The target was a PAS/PAC domain protein from Betaproteobacteria.

Target sequence: MNHLPYQAMIEQMTDSAIYADKQGIIRVWNKASENLFGFTREEALGQSLDIIIPEHLRAPHWRGFHAAITTGKTKHGGKATRTKALHKNGGFIYAEVSFCVITDPISGECGSLSTARPAPPKEKN

Starting minibinder sequence: SKEEAIEALKELLDFLNDREDYHEQELNWEFGPQPGTEPYKRTERKVKELKEQIAIVKKALEEVENA

A model of the two together, with the target as the first chain:
């Protein structure tokens, strides 16, 4: 069978791709994630998603995360939303983020995959 | 003074924009309050109210600047 470069596809895609296991621990952090959030892959792997979640959103995030992993349902149904996130430098960035639940067909374990790209500036009235 | 009024309105506007963004992010986060629930509806109402207040303050600032 011909080899398909799945790892290279994830590493080199233009959008950020982050996979977190069912405990919310970062297991995939591609090159675009480094550029977007400032953490290197080495710094992010093994860390909690907390490193990019604004503090006031952490508690509700974890409650909903565990419910989504259990049910397989997401709040926005895969639709991208303009999302405020933490950057390594301590500031905030805005990204368009989509989210889905991934089930590993071999282990049966569930995790989350998010994809993200920089968001345009918010329009104010 | 006119300058003091302008500065006060700009500070209020910055505060209101920050509070509006804070609550809007609760609606946008995948794992925040769920649509159709009372917590979500309360947050929607707060965001709407803040946007209305921002519009009032912007108009007041424009009027003072043009006086």
């Amino acid at each position: 069978m011909n080899h398909l470069p799945y790892q290279a596809m994830i590493e080199q895609m233009t959008d950020s791709a982050i996979y977190a296991d069912k405990q919310g621990i970062i297991r995939v952090w591609n090159k675009a994630s480094e550029n977007l959030f400032g953490f290197t892959r080495e710094e992010a792997l093994g860390q909690s998603l907390d490193i990019i979640i604004p503090e006031h959103l952490r508690a509700p995030h974890w409650r909903g995360f565990h419910a989504a992993i259990t049910t397989g349902k997401t709040k926005h149904g895969g639709k991208a939303t303009r999302t405020k996130a933490l950057h390594k430098n301590g500031g905030f960035i805005y990204a368009e983020v989509s989210f889905c639940v991934i089930t590993d067909p071999i282990s049966g374990e569930c995790g989350s995959l998010s994809t993200a790209r920089p968001a345009p500036p918010k329009e104010k009235n | 003074s006119k300058e003091e009024a302008i500065e006060a309105l700009k500070e209020l506007l910055d505060f209101l924009n920050d509070r509006e963004d804070y609550h809007e992010q609760e609606l946008n986060w995948e794992f925040g309050p769920q649509p159709g629930t009372e917590p979500y509806k309360r947050t929607e109402r707060k965001v709407k109210e803040l946007k209305e207040q921002i519009a009032i303050v912007k108009k007041a600032l424009e009027e003072v600047e043009n006086a």

Every structure and every change in binding described here was predicted by computation, and none was measured.

The first mutant, Pro33→Gly + Thr37→Asp, was a far better predicted binder than the starting design. In the binder's loop, Pro33 had made a backbone hydrogen bond to target Lys75, whereas Gly33 only grazed that lysine and its surroundings. Residue 37 had no stable contact in either form. On the first helix, binder Gln25 and Glu26 settled against target Leu57. A more flexible loop may have helped the helix seat, though neither substitution was tested alone. This mutant became the current lead.

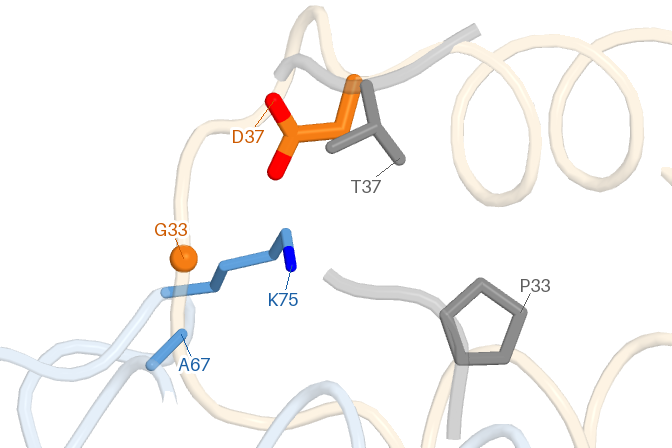
Pro33→Gly + Thr37→Asp, with the old binder laid onto the new pose, old side chains in gray, new ones in orange, and target Ala67 and Lys75 in blue. In every panel, a dashed line is a polar contact in that particular model; the description keeps to bonds found in a majority of the models.

Gln25→Tyr gave a much poorer predicted binder than the current lead. From the first helix, the glutamine had lain against target Leu57, Thr83 and Lys84 and hydrogen-bonded to the backbone of Arg82 and Lys84. Tyrosine bonded to target His61 instead, and the pose shifted. The bulky ring apparently could not replace an amide paired with the target's strand.

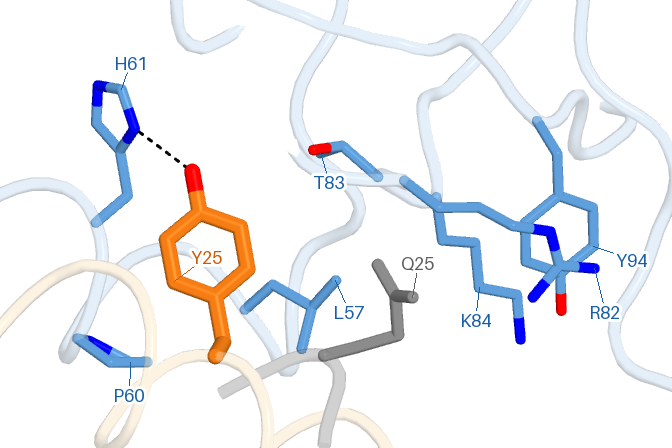
Gln25→Tyr among target Leu57, Pro60, His61, Arg82, Thr83 and Lys84.

With Leu27→His + Gly33→Tyr, the design was a far poorer predicted binder. Both positions went from light contact to backbone hydrogen bonds with target Lys75, and Tyr33 leaned on target Pro60. However, binder Asn28 lost its packing against target Thr81 and its bond to the Arg82 backbone. The new contacts may not have compensated for a looser hold on that strand.

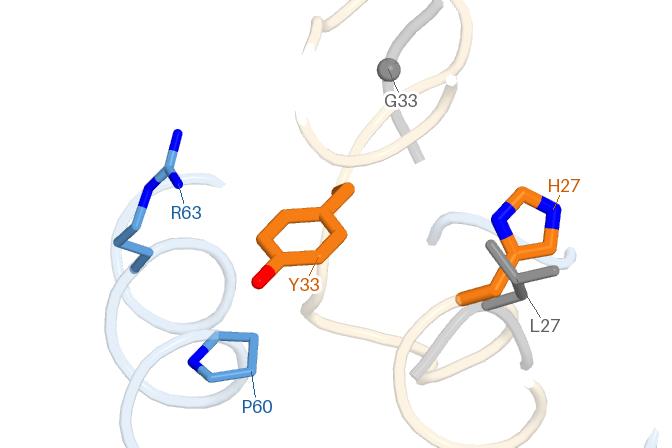
Leu27→His + Gly33→Tyr near target Pro60 and Arg63, with the old binder laid onto the new pose.

The loop mutant Phe31→Tyr + Gly32→Ser was also a much poorer predicted binder. Phe31 had nestled among target Gly64, Phe65, Ala68 and Phe99, its backbone bonded to that of Lys75. Tyrosine reached target His61 but gave up Phe65, Ala68 and the backbone bond. Serine lost the backbone bonds that Gly32 had made to target Gly64 and Lys75. A hydroxyl may be unwelcome in this largely nonpolar patch, or the turn may need glycine; the pair could not distinguish these explanations.

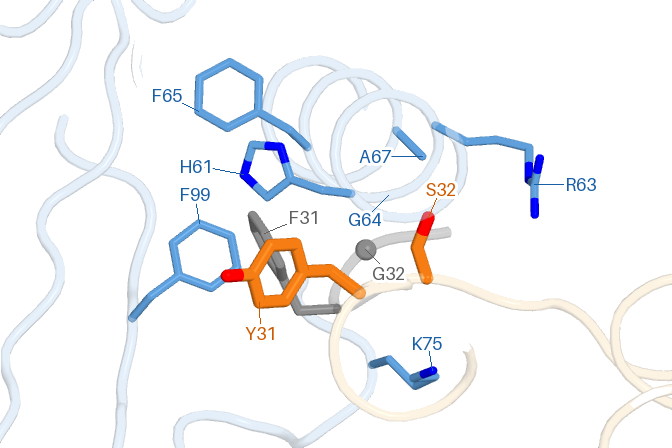
Phe31→Tyr + Gly32→Ser beside target His61, Gly64, Phe65, Lys75 and Phe99.

Arg42→Lys, on the second helix, produced a better predicted binder. Neither side chain made lasting contact with the target. Binder Asp21 gained a salt bridge to target Arg82, but the contacts did not explain how the substitution helped. Lys42 was carried forward in the current lead.

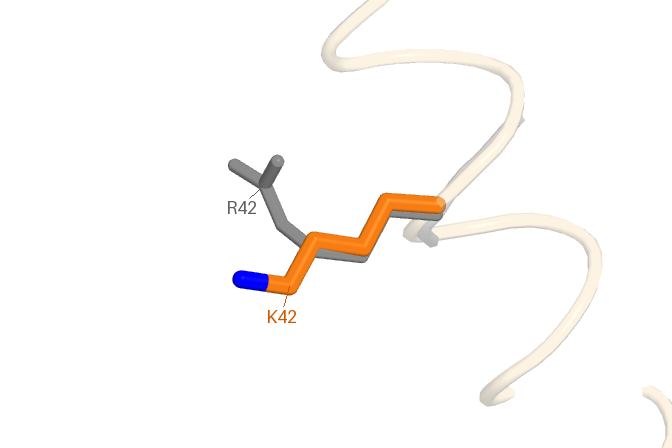
Arg42→Lys, with no target residue close enough to be drawn.

Asp21→Gln + Tyr22→Leu made a far poorer predicted binder. In the current lead, Asp21 had formed a salt bridge with target Arg82 and a hydrogen bond with Tyr94, while binder Tyr22 rested on target His56. The mutant could not be placed reliably on the target, so losing the charge or the ring from the first helix was only a plausible cause.

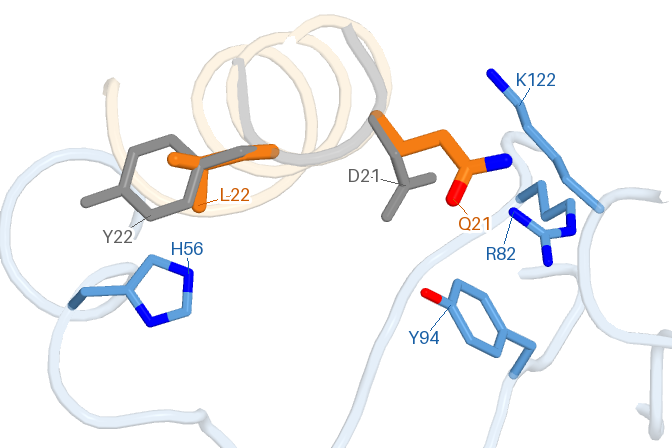
Asp21→Gln + Tyr22→Leu laid onto the earlier design's pose, near target His56, Arg82, Tyr94 and Lys122.

Tyr22→Ala + Phe31→Leu likewise yielded a much poorer predicted binder. Alanine no longer reached target His56. Leucine kept target His61, Phe99 and the backbone bond to Lys75, but lost Phe65, Ala68 and Thr74. Both substitutions replaced an aromatic ring with a smaller group, and either could have left too little surface buried.

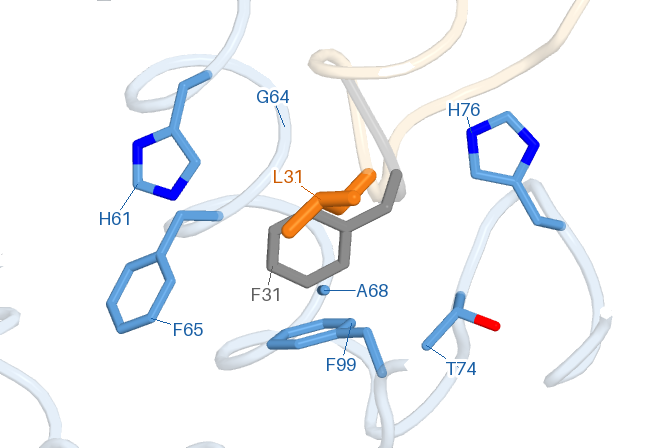
Phe31→Leu among target His61, Phe65, Ala68, Thr74 and Phe99.

The mutant Asp21→Glu + Glu49→Ala was a better predicted binder. Glu21 retained the hydrogen bond to target Tyr94 and now packed against that residue too, although the salt bridge to target Arg82 was gone. Position 49, on the second helix, had no stable contact before or after. Elsewhere, binder Asn28 gained a backbone bond to target Thr81, and binder Trp29 met target Pro54. The longer acid may have fitted Tyr94 better, but a contribution from Ala49 could not be excluded. Both substitutions joined the current lead.

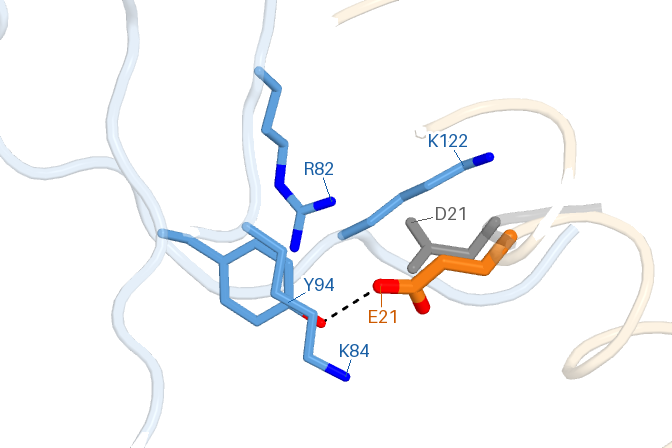
Asp21→Glu beside target Arg82, Lys84, Tyr94 and Lys122.

Gln25→Met was a far poorer predicted binder than this updated lead. Methionine preserved the packing against target Leu57, Thr83 and Lys84, but lost the hydrogen bonds to the Arg82 and Lys84 backbone. Because the two side chains are similar in size, this single substitution pointed to the amide's bonds as the important feature.

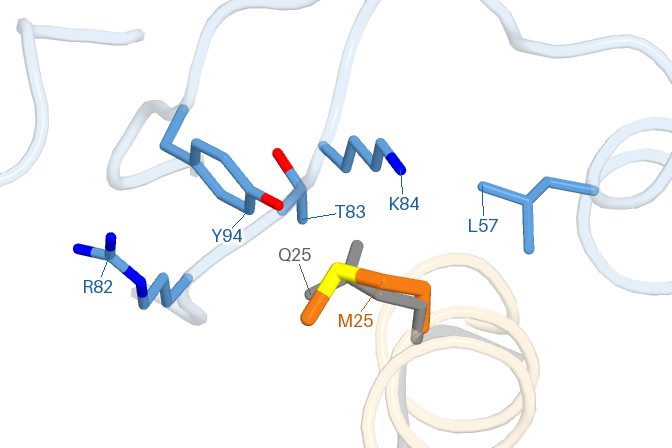
Gln25→Met with target Leu57, Arg82, Thr83, Lys84 and Tyr94.

Leu27→Pro resulted in a much poorer predicted binder. The leucine had only brushed target His76, yet the mutant had no dependable pose. Proline lacks a backbone NH and restricts the chain's geometry, so it probably distorted the end of the first helix, which presented binder Gln25, Asn28 and Trp29 to the target.

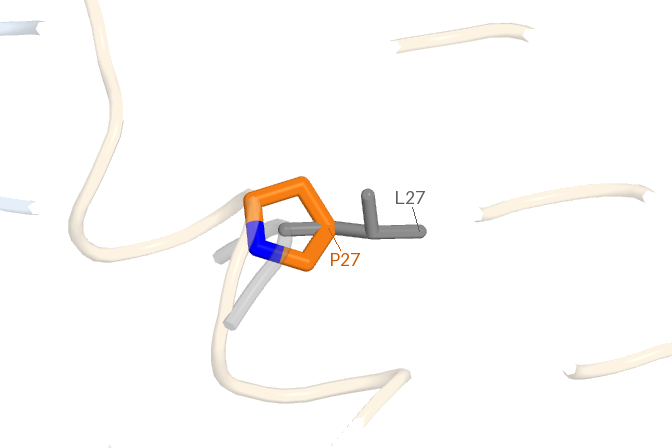
Leu27→Pro, with no target residue near enough to be shown.

With Gln25→Glu, the design was a far poorer predicted binder. Glutamate kept the same packing partners and a bond to the backbone of target Lys84, but lost the bond to Arg82. Glutamine can both donate and accept hydrogen bonds, whereas charged glutamate can only accept them. Together with the tyrosine and methionine mutants, this suggested that the strand needed both abilities in a slender side chain.

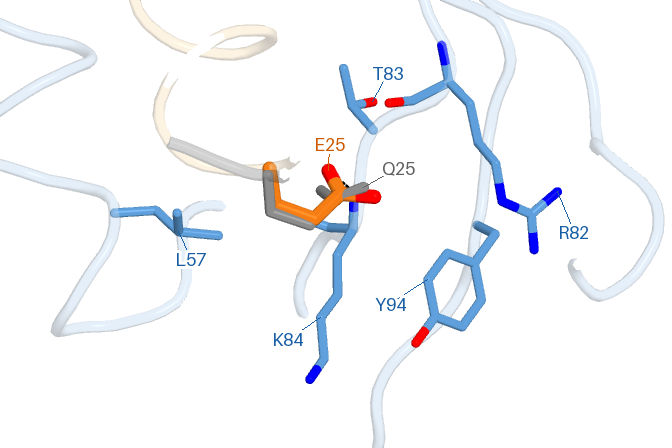
Gln25→Glu with target Leu57, Arg82, Thr83, Lys84 and Tyr94.

Glu26→Val + Tyr40→Gln gave a comparable predicted binder, and the current lead stayed unchanged. On the first helix, valine still lay against target Pro60, though no longer against Leu57. On the second, glutamine took over the tyrosine's packing against target Lys75. Neither the acid at 26 nor the ring at 40 seemed essential, at least in this combination.

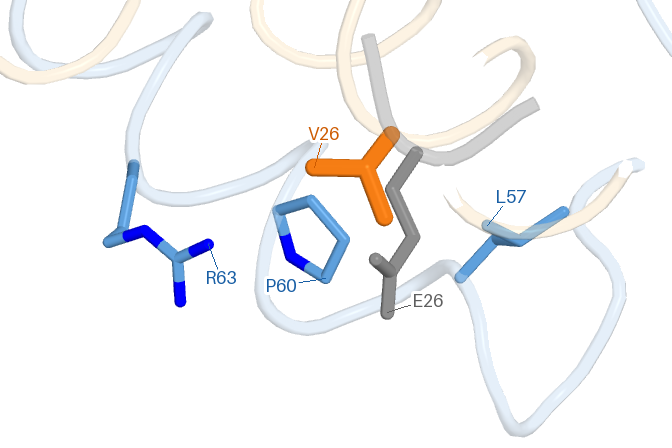
Glu26→Val near target Leu57, Pro60 and Arg63.

The pair Glu26→Phe + Glu30→Tyr made a much poorer predicted binder. In the binder's loop, Glu30 had formed salt bridges with target Arg63 and Lys75, and both glutamates had touched target Pro60. No trustworthy pose emerged for the mutant. Removing an acid from between basic residues was a likely cost, although crowding by the new rings could also have contributed.

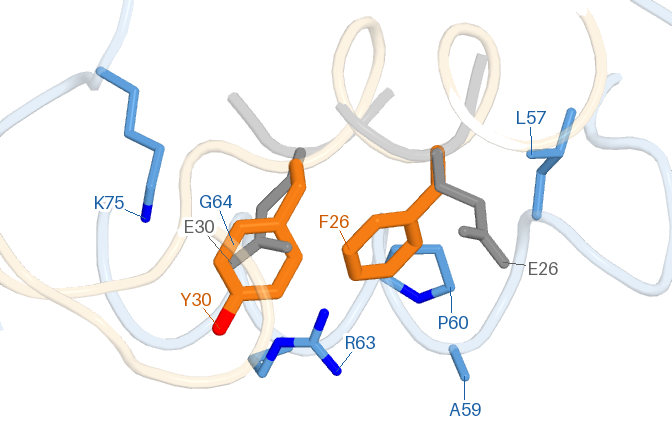
Glu26→Phe + Glu30→Tyr laid onto the earlier design's pose, near target Leu57, Pro60, Arg63 and Lys75.

Gly32→Tyr + Gln34→Phe, both in the loop, was a far poorer predicted binder. Tyr32 pressed against target Gly64 and Ala68 but lacked the glycine's backbone bonds to Gly64 and Lys75. Gln34 had only skimmed target Lys75, and Phe34 found no steady partner. Binder Glu30 also lost its salt bridge to that lysine. As with serine, a side chain at 32 coincided with lost backbone bonds, although neither case isolated the position.

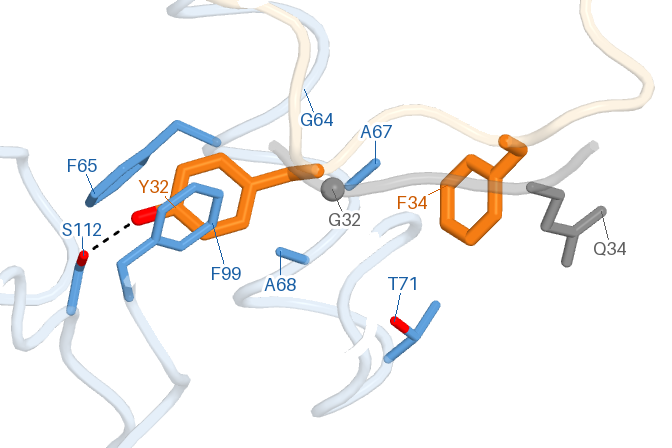
Gly32→Tyr + Gln34→Phe beside target Gly64, Phe65, Ala67, Ala68 and Phe99.

On the first helix, Glu20→Asp + Asn28→Gln produced a much poorer predicted binder. The shorter Asp20 lost the salt bridge to target Lys122, and the longer Gln28 lost the hydrogen bonds to target Thr81 and Arg82. The binder shifted, and its Gln25 also let go of the Arg82 backbone. Both substitutions preserved the functional group, which suggested that reach mattered at one or both sites.

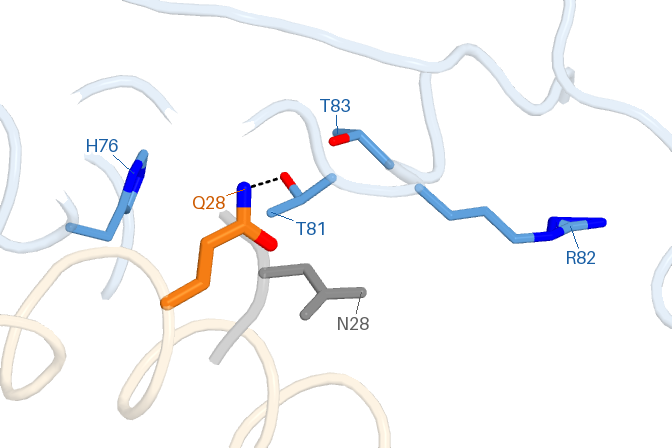
Asn28→Gln with target His76, Thr81, Arg82 and Thr83.

Asp14→Tyr + Leu27→Phe was a far poorer predicted binder as well. Position 14, earlier in the first helix, had no lasting contact in either form. Phe27 engaged target Lys75 and His76 through packing and backbone bonds, well beyond the leucine's light touch. Meanwhile, binder Glu26 and Trp29 lost target Leu57 and Pro54, respectively, and binder Asn28 lost its backbone bond to target Thr81. As in the His27 mutant, closer contact here may have come at the neighbors' expense.

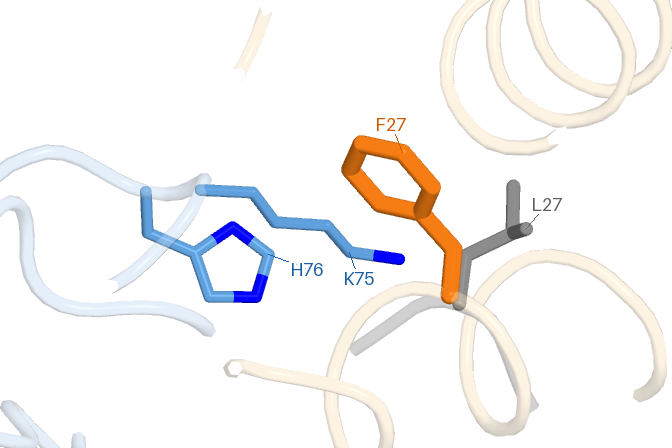
Leu27→Phe next to target Lys75 and His76.

Asp37→Pro + Tyr40→Ile gave a much poorer predicted binder. Proline lost the aspartate's faint contact with target Lys75, and isoleucine scarcely reached the lysine on which Tyr40 had rested. The salt bridge from binder Glu30 to Lys75 also disappeared. Weaker support for that lysine or a stiffened binder loop could have been responsible.

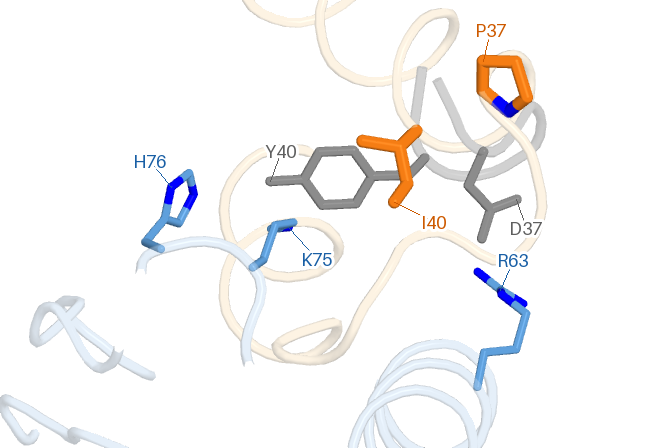
Asp37→Pro + Tyr40→Ile near target Arg63, Lys75 and His76.

With Glu20→Arg + Tyr40→Ser, the design was a far poorer predicted binder. Glu20 had paired with target Lys122 and Tyr40 had lain against target Lys75, but the mutant's placement was too uncertain to assign contacts. Arginine might have repelled Lys122, and serine was probably too short to reach Lys75.

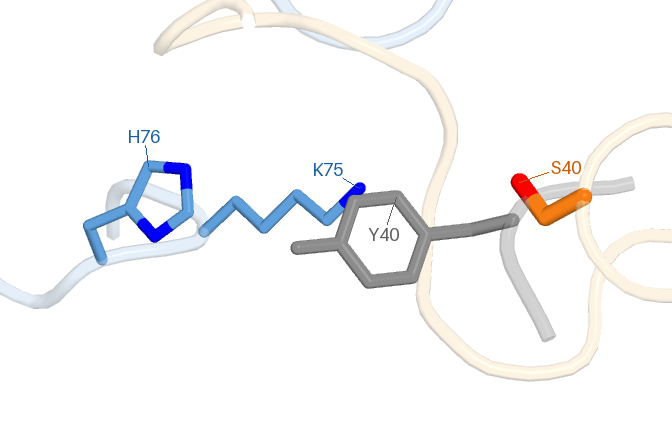
Tyr40→Ser near target Lys75 and His76.

The best design overall carried Asp21→Glu + Pro33→Gly + Thr37→Asp + Arg42→Lys + Glu49→Ala. It was a far better predicted binder than the starting design, and its interface was modelled with confidence.

Final sequence: SKEEAIEALKELLDFLNDREEYHEQELNWEFGGQPGDEPYKKTERKVKALKEQIAIVKKALEEVENA

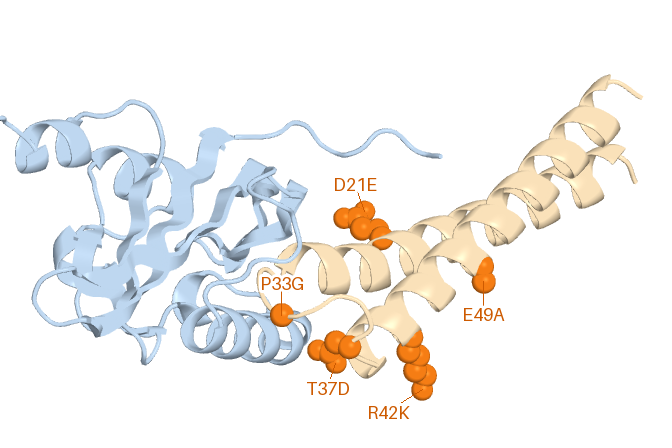
The whole final complex, with the target in pale blue, the binder in pale orange, and side chains that differ from the start as orange spheres.

The predictions favored a binder that gripped this target with the end of its first helix and the following loop. The clearest preference was for Gln25, whose amide bonded to the backbone of target Arg82 and Lys84. Binder Asn28 held the same strand, while Trp29, which was never substituted, spread across target Ile53, Pro54, Leu57, His61 and Thr83 to Ala85. Evidence from paired substitutions was less direct, but it favored Phe31 against target His61 and Phe99, Tyr22 against target His56, and glycines at 32 and 33. The best design also matched acids to the target's basic residues, with Glu20 and Glu24 facing Lys122 and Glu30 bridging Arg63 and Lys75, and it set Glu21 against target Tyr94. Position 26 tolerated valine alongside glutamine at 40, where a side chain able to pack against target Lys75 appeared useful.

The predictions argued against replacing Gln25, even with a close analogue, and against proline at 27. More tentatively, they disfavored side chains at 32, replacement of Phe31, new rings at 27 or 33, and loss of the glutamates at 20 and 30. Added packing generally did not make up for lost hydrogen bonds to the target's backbone.